# Shaping a nanobody against a decapod acylphosphatase

The target is an acylphosphatase from a decapod crustacean, a small enzyme that hydrolyses acyl phosphates. The site considered here spans one face of a helix, the neighbouring strands and a short loop.

Target sequence: MEVVSLDFEVFGKVQGCNFTKVAKEKADGLGITGWIKNMKTGTVAGRIQGNKTVVDQMVKWLSEEGSPGCHIDRCQLTNQQAIIRPDYPNFSLKF

The binder is a 124-residue nanobody, and its starting sequence is: DVQLVESGGGLVQPGGSLRLSCAASGFKVSTWTVGWFRQAPGKEREFIGAIIGKKGVLMYAVSEKGRFTISRDNSKNTLYLQMNSLRPEDTAVYYCAAKKSEFLDMPESSFDYWGQGTLVTVSS

Here is the predicted structure of the unmutated complex.
């Protein structure tokens, strides 16, 4: 089974609107592992890992929808790669 | 019909900068996935990055590390690649490519349309 891993950074009015909490709920519902963190620069960044279908769905959420009350200006993805197994047991908030 | 025409290649010294353009016709760069690849002598074509779909999600290959910036100008229907801090290993033919799909897979085989390429040579 192929697992897709990628890094993301979301720009916009994305801190102070429960973005990371709602992102964890979404990721858990999709079976995605990884992590998410509020960055000092005001962005939200992290890593997601899962099968291609759920990763694509999570990227759509990160780039287009987000949590209620947020405003997404853009989403940047890096480090997309296929890996053999997920590196994380769950999806966690980092501080 | 769909066409992509790259321009802006040339000879540049190490540490220099260069901006490549890709003029598109037959589709809107604002709605498709458009991106850049390069091919150095004797190597396979390498993905650089892309702008994905109407929302413009940016994806960059790991190797770029912030030296390259991809943008598009929807009014000119043109994709750009800004290259800074150029090194001799950046010497390659640079290609513009496009596909309708917003899927995140970026192998060269997933892109349906290609430009002719523009040569960038980084040498003192």
């Amino acid at each position: 089974m192929e697992v897709v891993s990628l890094d993301f950074e979301v720009f916009g009015k994305v801190q102070g609107c429960n973005f990371t909490k709602v992102a964890k709920e979404k990721a858990d519902g999709l079976g995605i592992t990884g992590w998410i963190k509020n960055m000092k620069t005001g962005t939200v960044a992290g890593r997601i890992q899962g099968n291609k279908t759920v990763v694509d769905q999570m990227v759509k959420w990160l780039s287009e929808e987000g949590s209620p009350g947020c405003h997404i200006d853009r989403c940047q993805l890096t480090n997309q790669q296929a890996i053999i197994r997920p590196d994380y047991p769950n999806f966690s908030l980092k501080f | 019909d769909v066409q992509l025409v790259e321009s802006g290649g040339g000879l540049v010294q190490p540490g220099g900068s260069l901006r490549l353009s890709c003029a598109a016709s037959g589709f809107k760069v604002s709605t498709w996935t458009v991106g850049w690849f390069r091919q150095a002598p004797g190597k396979e074509r390498e993905f650089i990055g892309a702008i994905i779909g109407k929302k413009g999600v940016l994806m960059y290959a790991v190797s770029e590390k912030g030296r390259f910036t991809i943008s598009r100008d929807n009014s000119k229907n043109t994709l750009y690649l800004q290259m800074n801090s150029l090194r001799p290993e950046d010497t390659a033919v640079y290609y513009c490519a496009a596909k309708k799909s917003e899927f995140l897979d970026m192998p060269e085989s997933s892109f349906d349309y290609w430009g002719q390429g523009t040569l960038v040579t980084v040498s003192s």

All structures here are predicted, and every verdict on binding is computed from their interfaces rather than measured. Numbering runs sequentially along each chain, without an antibody scheme. Each design changes the parent, meaning the best design so far. The first parent is the starting nanobody, which the model cannot place on the target with confidence.

## The CDR2 and CDR3 loops

Tyrosine in place of Met59 in the binder's CDR2, with isoleucine in place of Leu104 in CDR3, is predicted to diminish binding. Neither this design nor its parent has a reliable position on the target, so contacts cannot explain the result. Neither change is kept.

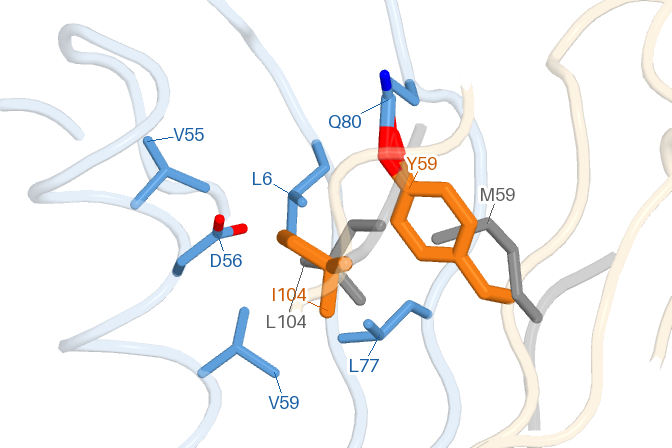
Isoleucine replaces Leu104 and tyrosine replaces Met59 near target Leu6, Asp56 and Leu77, with old side chains gray, new ones orange and target residues blue. In every panel, a dashed line is a polar contact in that particular model; the text follows the consensus of the predictions, so the two can differ.

With threonine in place of both Leu58 in CDR2 and Glu102 in CDR3, the nanobody is expected to be a stronger binder, and it becomes the parent. A defined complex appears, in which the Thr58 backbone hydrogen-bonds to the backbones of target Cys75 and Leu77, much as adjacent strands pair. Thr102 makes no consistent contact. Removing a negative charge may help near the acidic residues of the target helix, but the two changes cannot be separated.

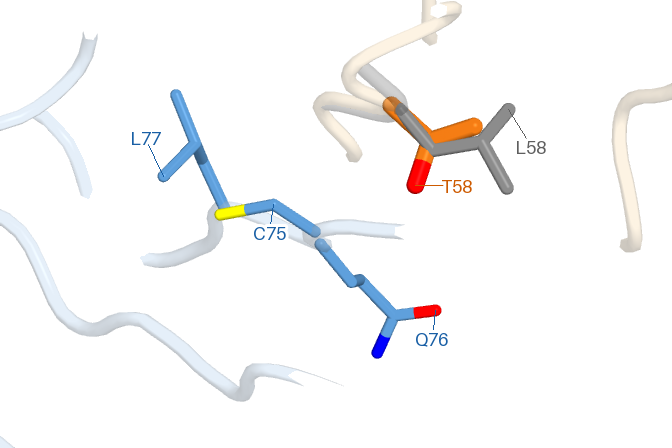
Threonine replaces Leu58 beside target Cys75, Gln76 and Leu77.

Threonine in place of Lys55 in CDR2 and arginine in place of Leu104 make the design far less likely to bind, by the model. In the parent, Lys55 rests against target Glu64, while Leu104 lies against target Asp56, Val59 and Leu77 and makes a backbone hydrogen bond to Gln80. The variant has no dependable placement, perhaps because arginine brings a charge into a partly nonpolar patch. The parent stays.

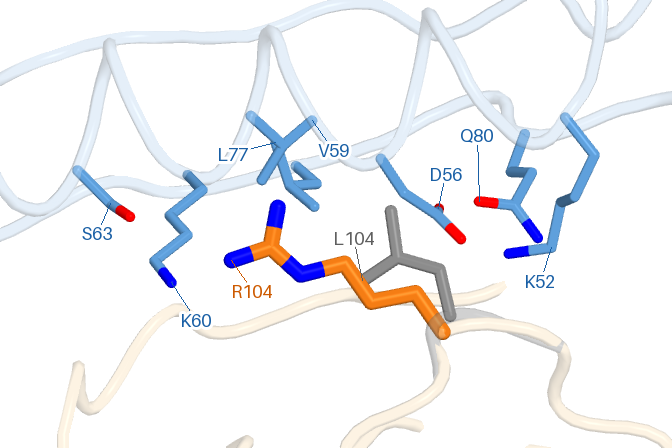
Arginine replaces Leu104, overlaid on the parent's pose, near target Asp56, Val59 and Leu77.

A much weaker binder is expected from phenylalanine in place of Val57 in CDR2 and tryptophan in place of Asp105 in CDR3. The parent's Val57 fits against target Cys75 and Leu77, and its Asp105 forms a salt bridge with target Lys52. Added bulk, the lost charge pair or both could explain why the model no longer settles on a complex. Both changes are dropped.

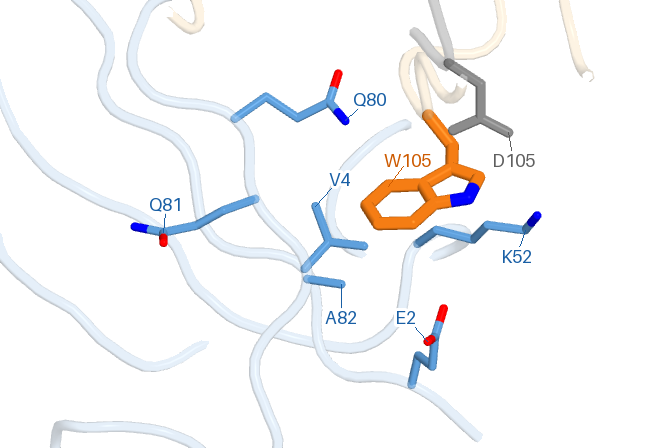
Tryptophan replaces Asp105 near target Val4, Lys52 and Gln80.

## Along the target strand

Threonine in place of Val57 and serine in place of Thr58 leave predicted binding about the same. Threonine has nearly the shape of valine and still meets target Cys75 and Leu77. Ser58 keeps the hydrogen bonds to those residues, which is reasonable because they use only main-chain atoms. With no clear gain, the parent is retained.

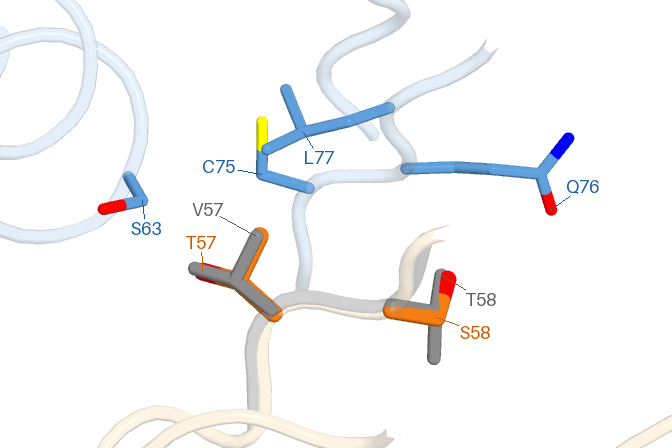
Threonine replaces Val57 and serine replaces Thr58 beside target Cys75, Gln76 and Leu77.

Tyrosine in place of Met59, now with threonine in place of Asp105, is predicted to diminish binding sharply. The parent's flexible methionine lies against target Leu77 and Gln80, where a rigid ring may fit poorly, and threonine cannot reproduce the salt bridge to target Lys52. The design has no trustworthy pose and is set aside.

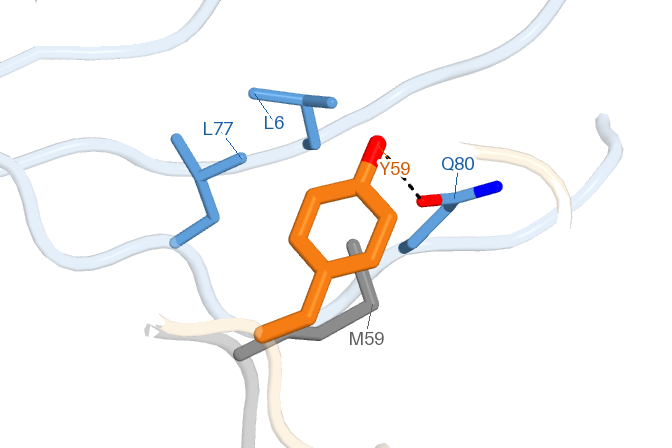
Tyrosine replaces Met59 near target Leu6, Leu77 and Gln80.

## Between helix and strands

The design with tryptophan in place of Thr58 and isoleucine in place of Leu104 is expected to be a much stronger binder, and it becomes the parent. Trp58 preserves the backbone pairing and adds packing against target Arg74 and Gln76. Ile104 shifts toward the target helix, touching its Val55, Asp56 and Val59, and the backbone hydrogen bond moves from target Gln80 to Asp56.

Neighbouring binder residues adjust too. Phe103 meets target Asp56, the Thr102 backbone bonds to target Lys60, and Val57 trades target Cys75 for Val59. A closer seating against the helix plausibly contributes, although neither change can claim the gain alone.

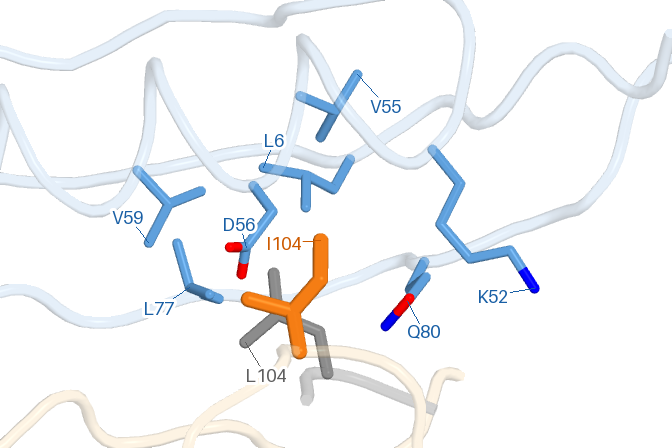
Isoleucine replaces Leu104 among target Val55, Asp56, Val59 and Leu77.

By the model, tyrosine in place of Met59 with serine in place of Asp105 leaves the nanobody far less likely to bind. The new parent still sets Met59 against target Leu77 and Gln80 and pairs Asp105 with target Lys52. Its extra contacts apparently cannot compensate for disturbing both, since the variant's placement is uncertain. The parent is unchanged.

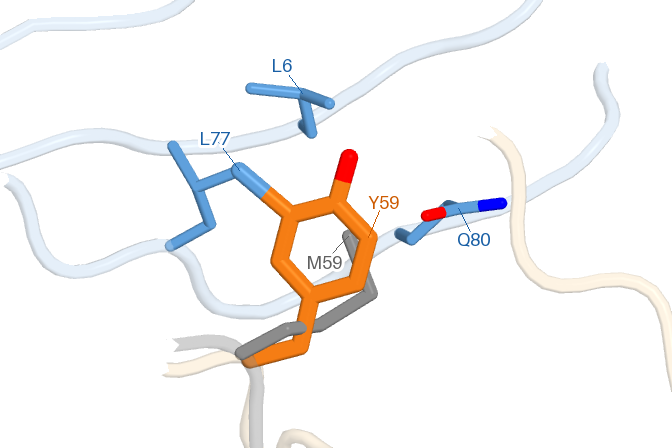
Tyrosine stands in for Met59 beside target Leu6, Leu77 and Gln80.

Leucine in place of Trp58, together with tryptophan in place of Ile104, is predicted to boost binding. Leu58, also the starting residue, gives up target Arg74 but keeps Gln76 and the backbone pairing. Trp104 reaches across target Val4 and Leu6 in the sheet, Lys52, Val55 and Asp56 in the helix, and Gln80 in the loop. It keeps the backbone bond to target Asp56 and adds a hydrogen bond to the Lys52 backbone.

An indole offers both a broad nonpolar face and a hydrogen-bond donor, which probably suits this junction. Meanwhile, binder Met59 gains target Leu6, and Val57 returns from target Val59 to Cys75. Both changes carry forward into the new parent.

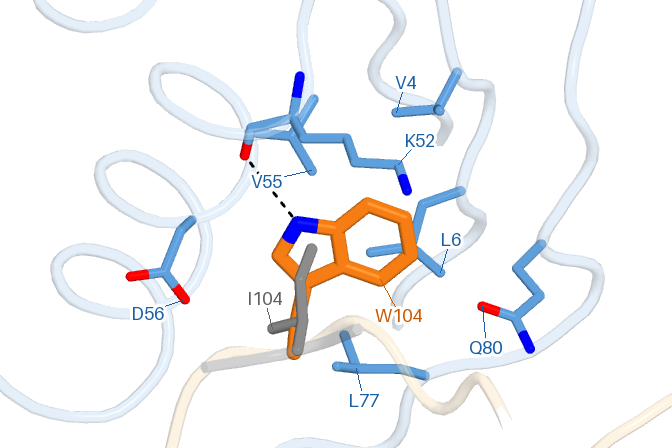
Tryptophan replaces Ile104 among target Val4, Leu6, Lys52, Val55 and Asp56.

## CDR3 against the helix

Serine in place of Phe103 and threonine in place of Met106, both in CDR3, give what is expected to be a weaker binder. Phe103 covers target Lys52, Thr53 and Asp56, whereas serine only grazes Lys52. Either residue at 106 merely brushes target Gln80, so the missing ring is the likelier cause. Trp104 also slips from target Lys52 toward Val59 and Leu77, and Thr102 loses its bond to target Lys60. The parent stays.

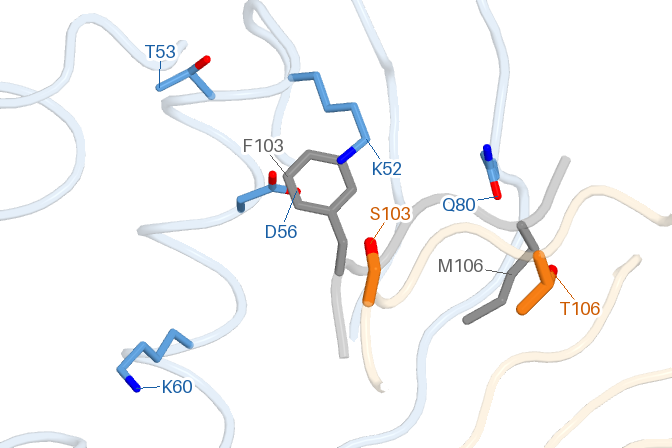
Serine replaces Phe103 and threonine replaces Met106 near target Lys52, Thr53, Asp56 and Gln80.

With tyrosine in place of Met59 and glycine in place of Phe103, the design is far less likely to bind, by the model. It alters the side chain resting on target Leu6 and Leu77 and removes the ring covering the helix, and glycine may also loosen CDR3. No convincing complex emerges, and the changes are discarded.

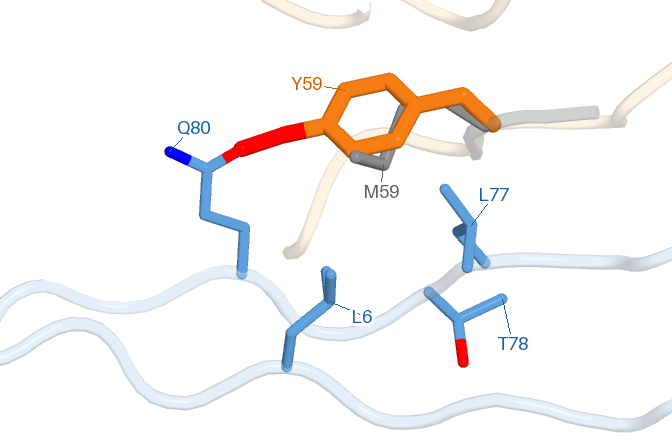
Tyrosine replaces Met59 near target Leu6, Leu77, Thr78 and Gln80.

## CDR2 and its surroundings

Tyrosine in place of Gly56 and tryptophan in place of Met59, both in CDR2, are predicted to diminish binding greatly. Gly56 scarcely reaches target Cys75, while Tyr56 leans on Arg74. Trp59 keeps target Leu6 and Leu77 and adds Thr78 and Gln80, and Asp105 gains a hydrogen bond to that glutamine. However, binder framework residue Tyr60 loses its packing on target Gln76, and Phe103 leaves target Thr53. These contacts do not readily explain so large a drop, though the bulk may strain the fit. The parent stands.

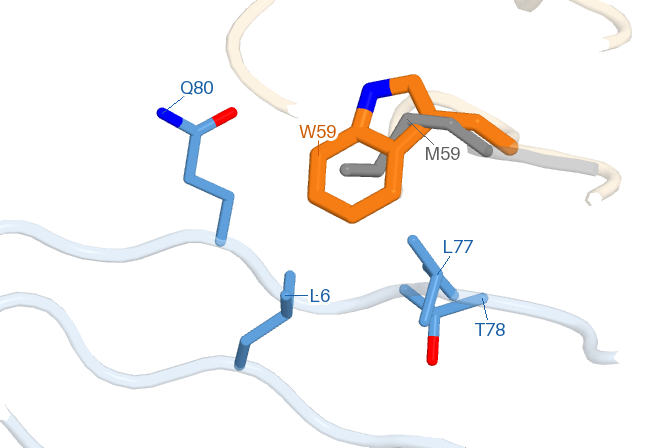
Tryptophan replaces Met59 beside target Leu6, Leu77, Thr78 and Gln80.

Phenylalanine in place of Gly56 with threonine in place of Met59 is also expected to make a much weaker binder. Phe56 only skims target Arg74 and Cys75, and the short Thr59 loses target Leu6 and hardly reaches Leu77 and Gln80. Binder Leu58 and Tyr60 both lose their packing on target Gln76, and Thr102 its bond to target Lys60. Methionine may offer a blend of reach and flexibility that threonine and the rings lack, although losing Gly56 could matter in both these designs. Neither change is kept.

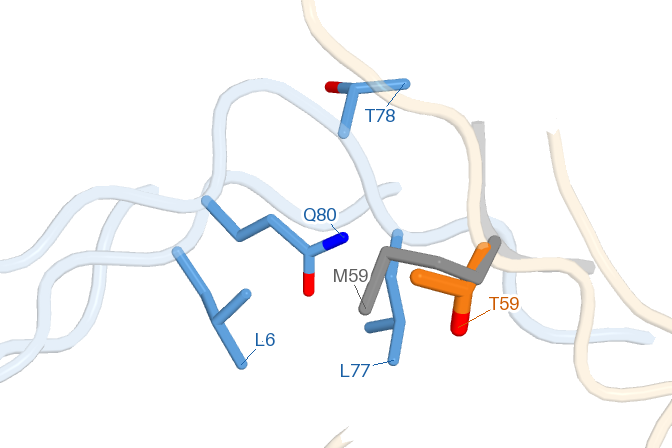
Threonine replaces Met59 beside target Leu6, Leu77, Thr78 and Gln80.

A nanobody with phenylalanine in place of Lys55 and leucine in place of Trp104 is far less likely to bind, by the model. Phe55 still touches target Glu64, though without a complementary charge. Leu104 falls back on target Asp56, Val59 and Leu77, giving up tryptophan's reach to target Val4, Leu6, Lys52 and Val55. Binder Val57, Met59 and Thr102 also shed contacts, suggesting that the indole helps seat both loops. The parent is retained.

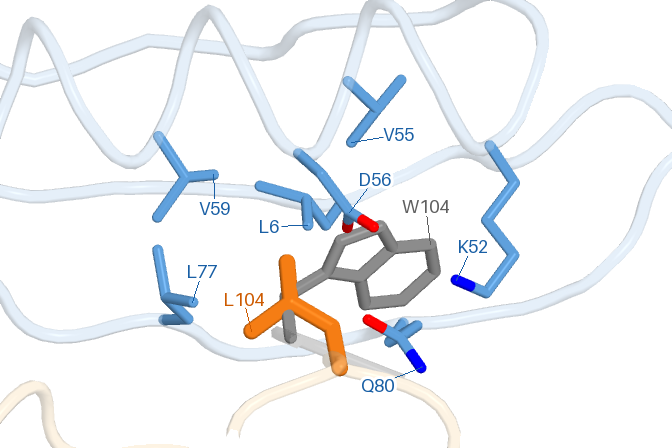
Leucine replaces Trp104 among target Leu6, Lys52, Asp56, Val59 and Leu77.

## Around the charges of the helix

Threonine in place of Phe103 and serine in place of Asp105 are predicted to diminish binding steeply. Both parent residues contact target Lys52, one through its ring and the other through a salt bridge. Small neutral side chains probably supply neither interaction, and the model cannot position this design reliably. It is not carried forward.

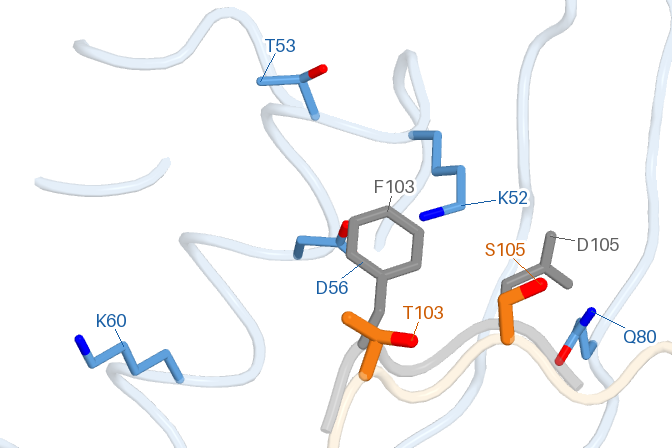
Threonine replaces Phe103 and serine replaces Asp105 near target Lys52, Thr53 and Asp56.

Putting phenylalanine in place of Leu58 and aspartate in place of Phe103 is expected to give a much weaker binder. Phe58 keeps the backbone pairing and touches target Arg74 and Gln76, just as Trp58 does, so suspicion falls mainly on Asp103. It gains a salt bridge with target Lys52 but forfeits the ring's packing and sits near the like charge of target Asp56. The hydrogen bonds from Thr102 to target Lys60 and from Trp104 to target Lys52 also disappear, although others form. The parent stays.

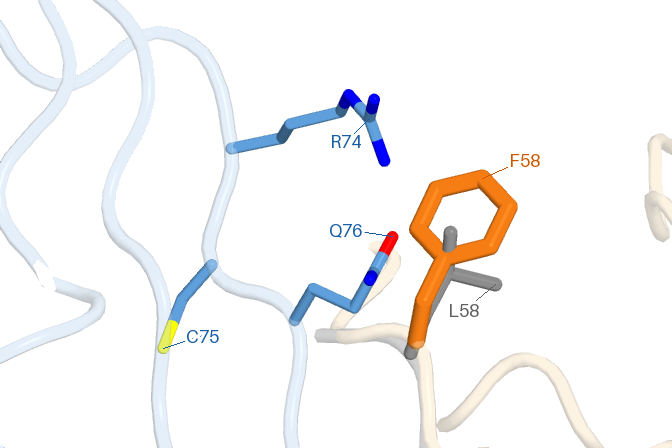
Phenylalanine replaces Leu58 beside target Arg74, Cys75 and Gln76.

Tyrosine in place of Met59 and serine in place of Phe103 make the design far less likely to bind, by the model. The parent's packing on target Leu6, Leu77 and the helix gives way to an unresolved pose. Ser103 costs less when paired with Thr106, which suggests that Tyr59 adds a penalty of its own. Both changes are dropped.

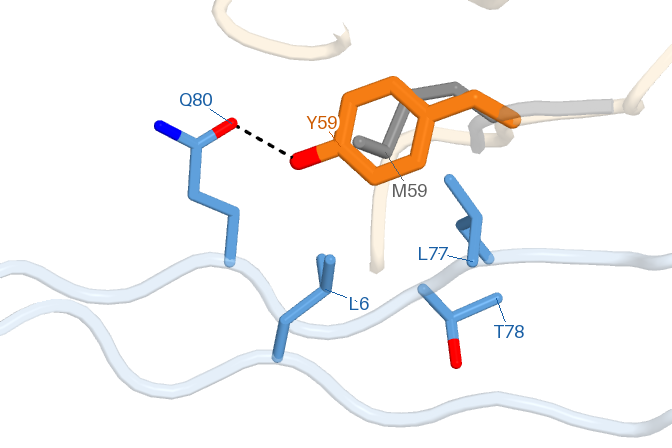
Tyrosine stands in for Met59 near target Leu6, Leu77, Thr78 and Gln80.

## The whole interface

The best design of the series is the parent carrying Leu58, Thr102 and Trp104. It differs from the start only by threonine in place of Glu102 and tryptophan in place of Leu104, yet is expected to be a much stronger binder. Its interface is modelled with moderate confidence.

Its sequence is: DVQLVESGGGLVQPGGSLRLSCAASGFKVSTWTVGWFRQAPGKEREFIGAIIGKKGVLMYAVSEKGRFTISRDNSKNTLYLQMNSLRPEDTAVYYCAAKKSTFWDMPESSFDYWGQGTLVTVSS

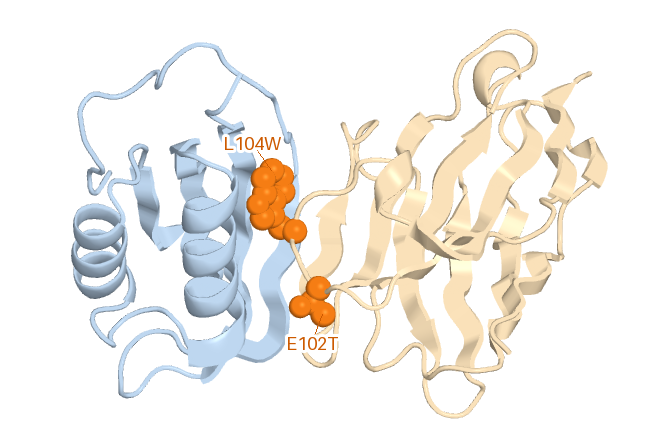
The whole complex is shown with the target pale blue, the binder pale orange and the side chains that differ from the start as orange spheres.

Along the target strand, the predictions favor backbone pairing from binder position 58 to target Cys75 and Leu77, and from binder Tyr60 to target Leu77. That pairing tolerates varied side chains at 58. Its neighbours appear more selective, with a compact valine or threonine favored at 57 and a flexible methionine at 59.

At the helix, the predictions favor phenylalanine at binder position 103, tryptophan at 104 to bridge helix and sheet, and aspartate at 105 to pair with target Lys52. A neutral Thr102 contributes through its backbone, and binder Lys55 lies against target Glu64.

They disfavor rings at binder positions 55, 56, 57 and 59, a short side chain at 59, small or acidic residues at 103, arginine or a return to leucine at 104, and loss of the charge at 105. Because every design carries paired changes, each of these preferences remains an inference.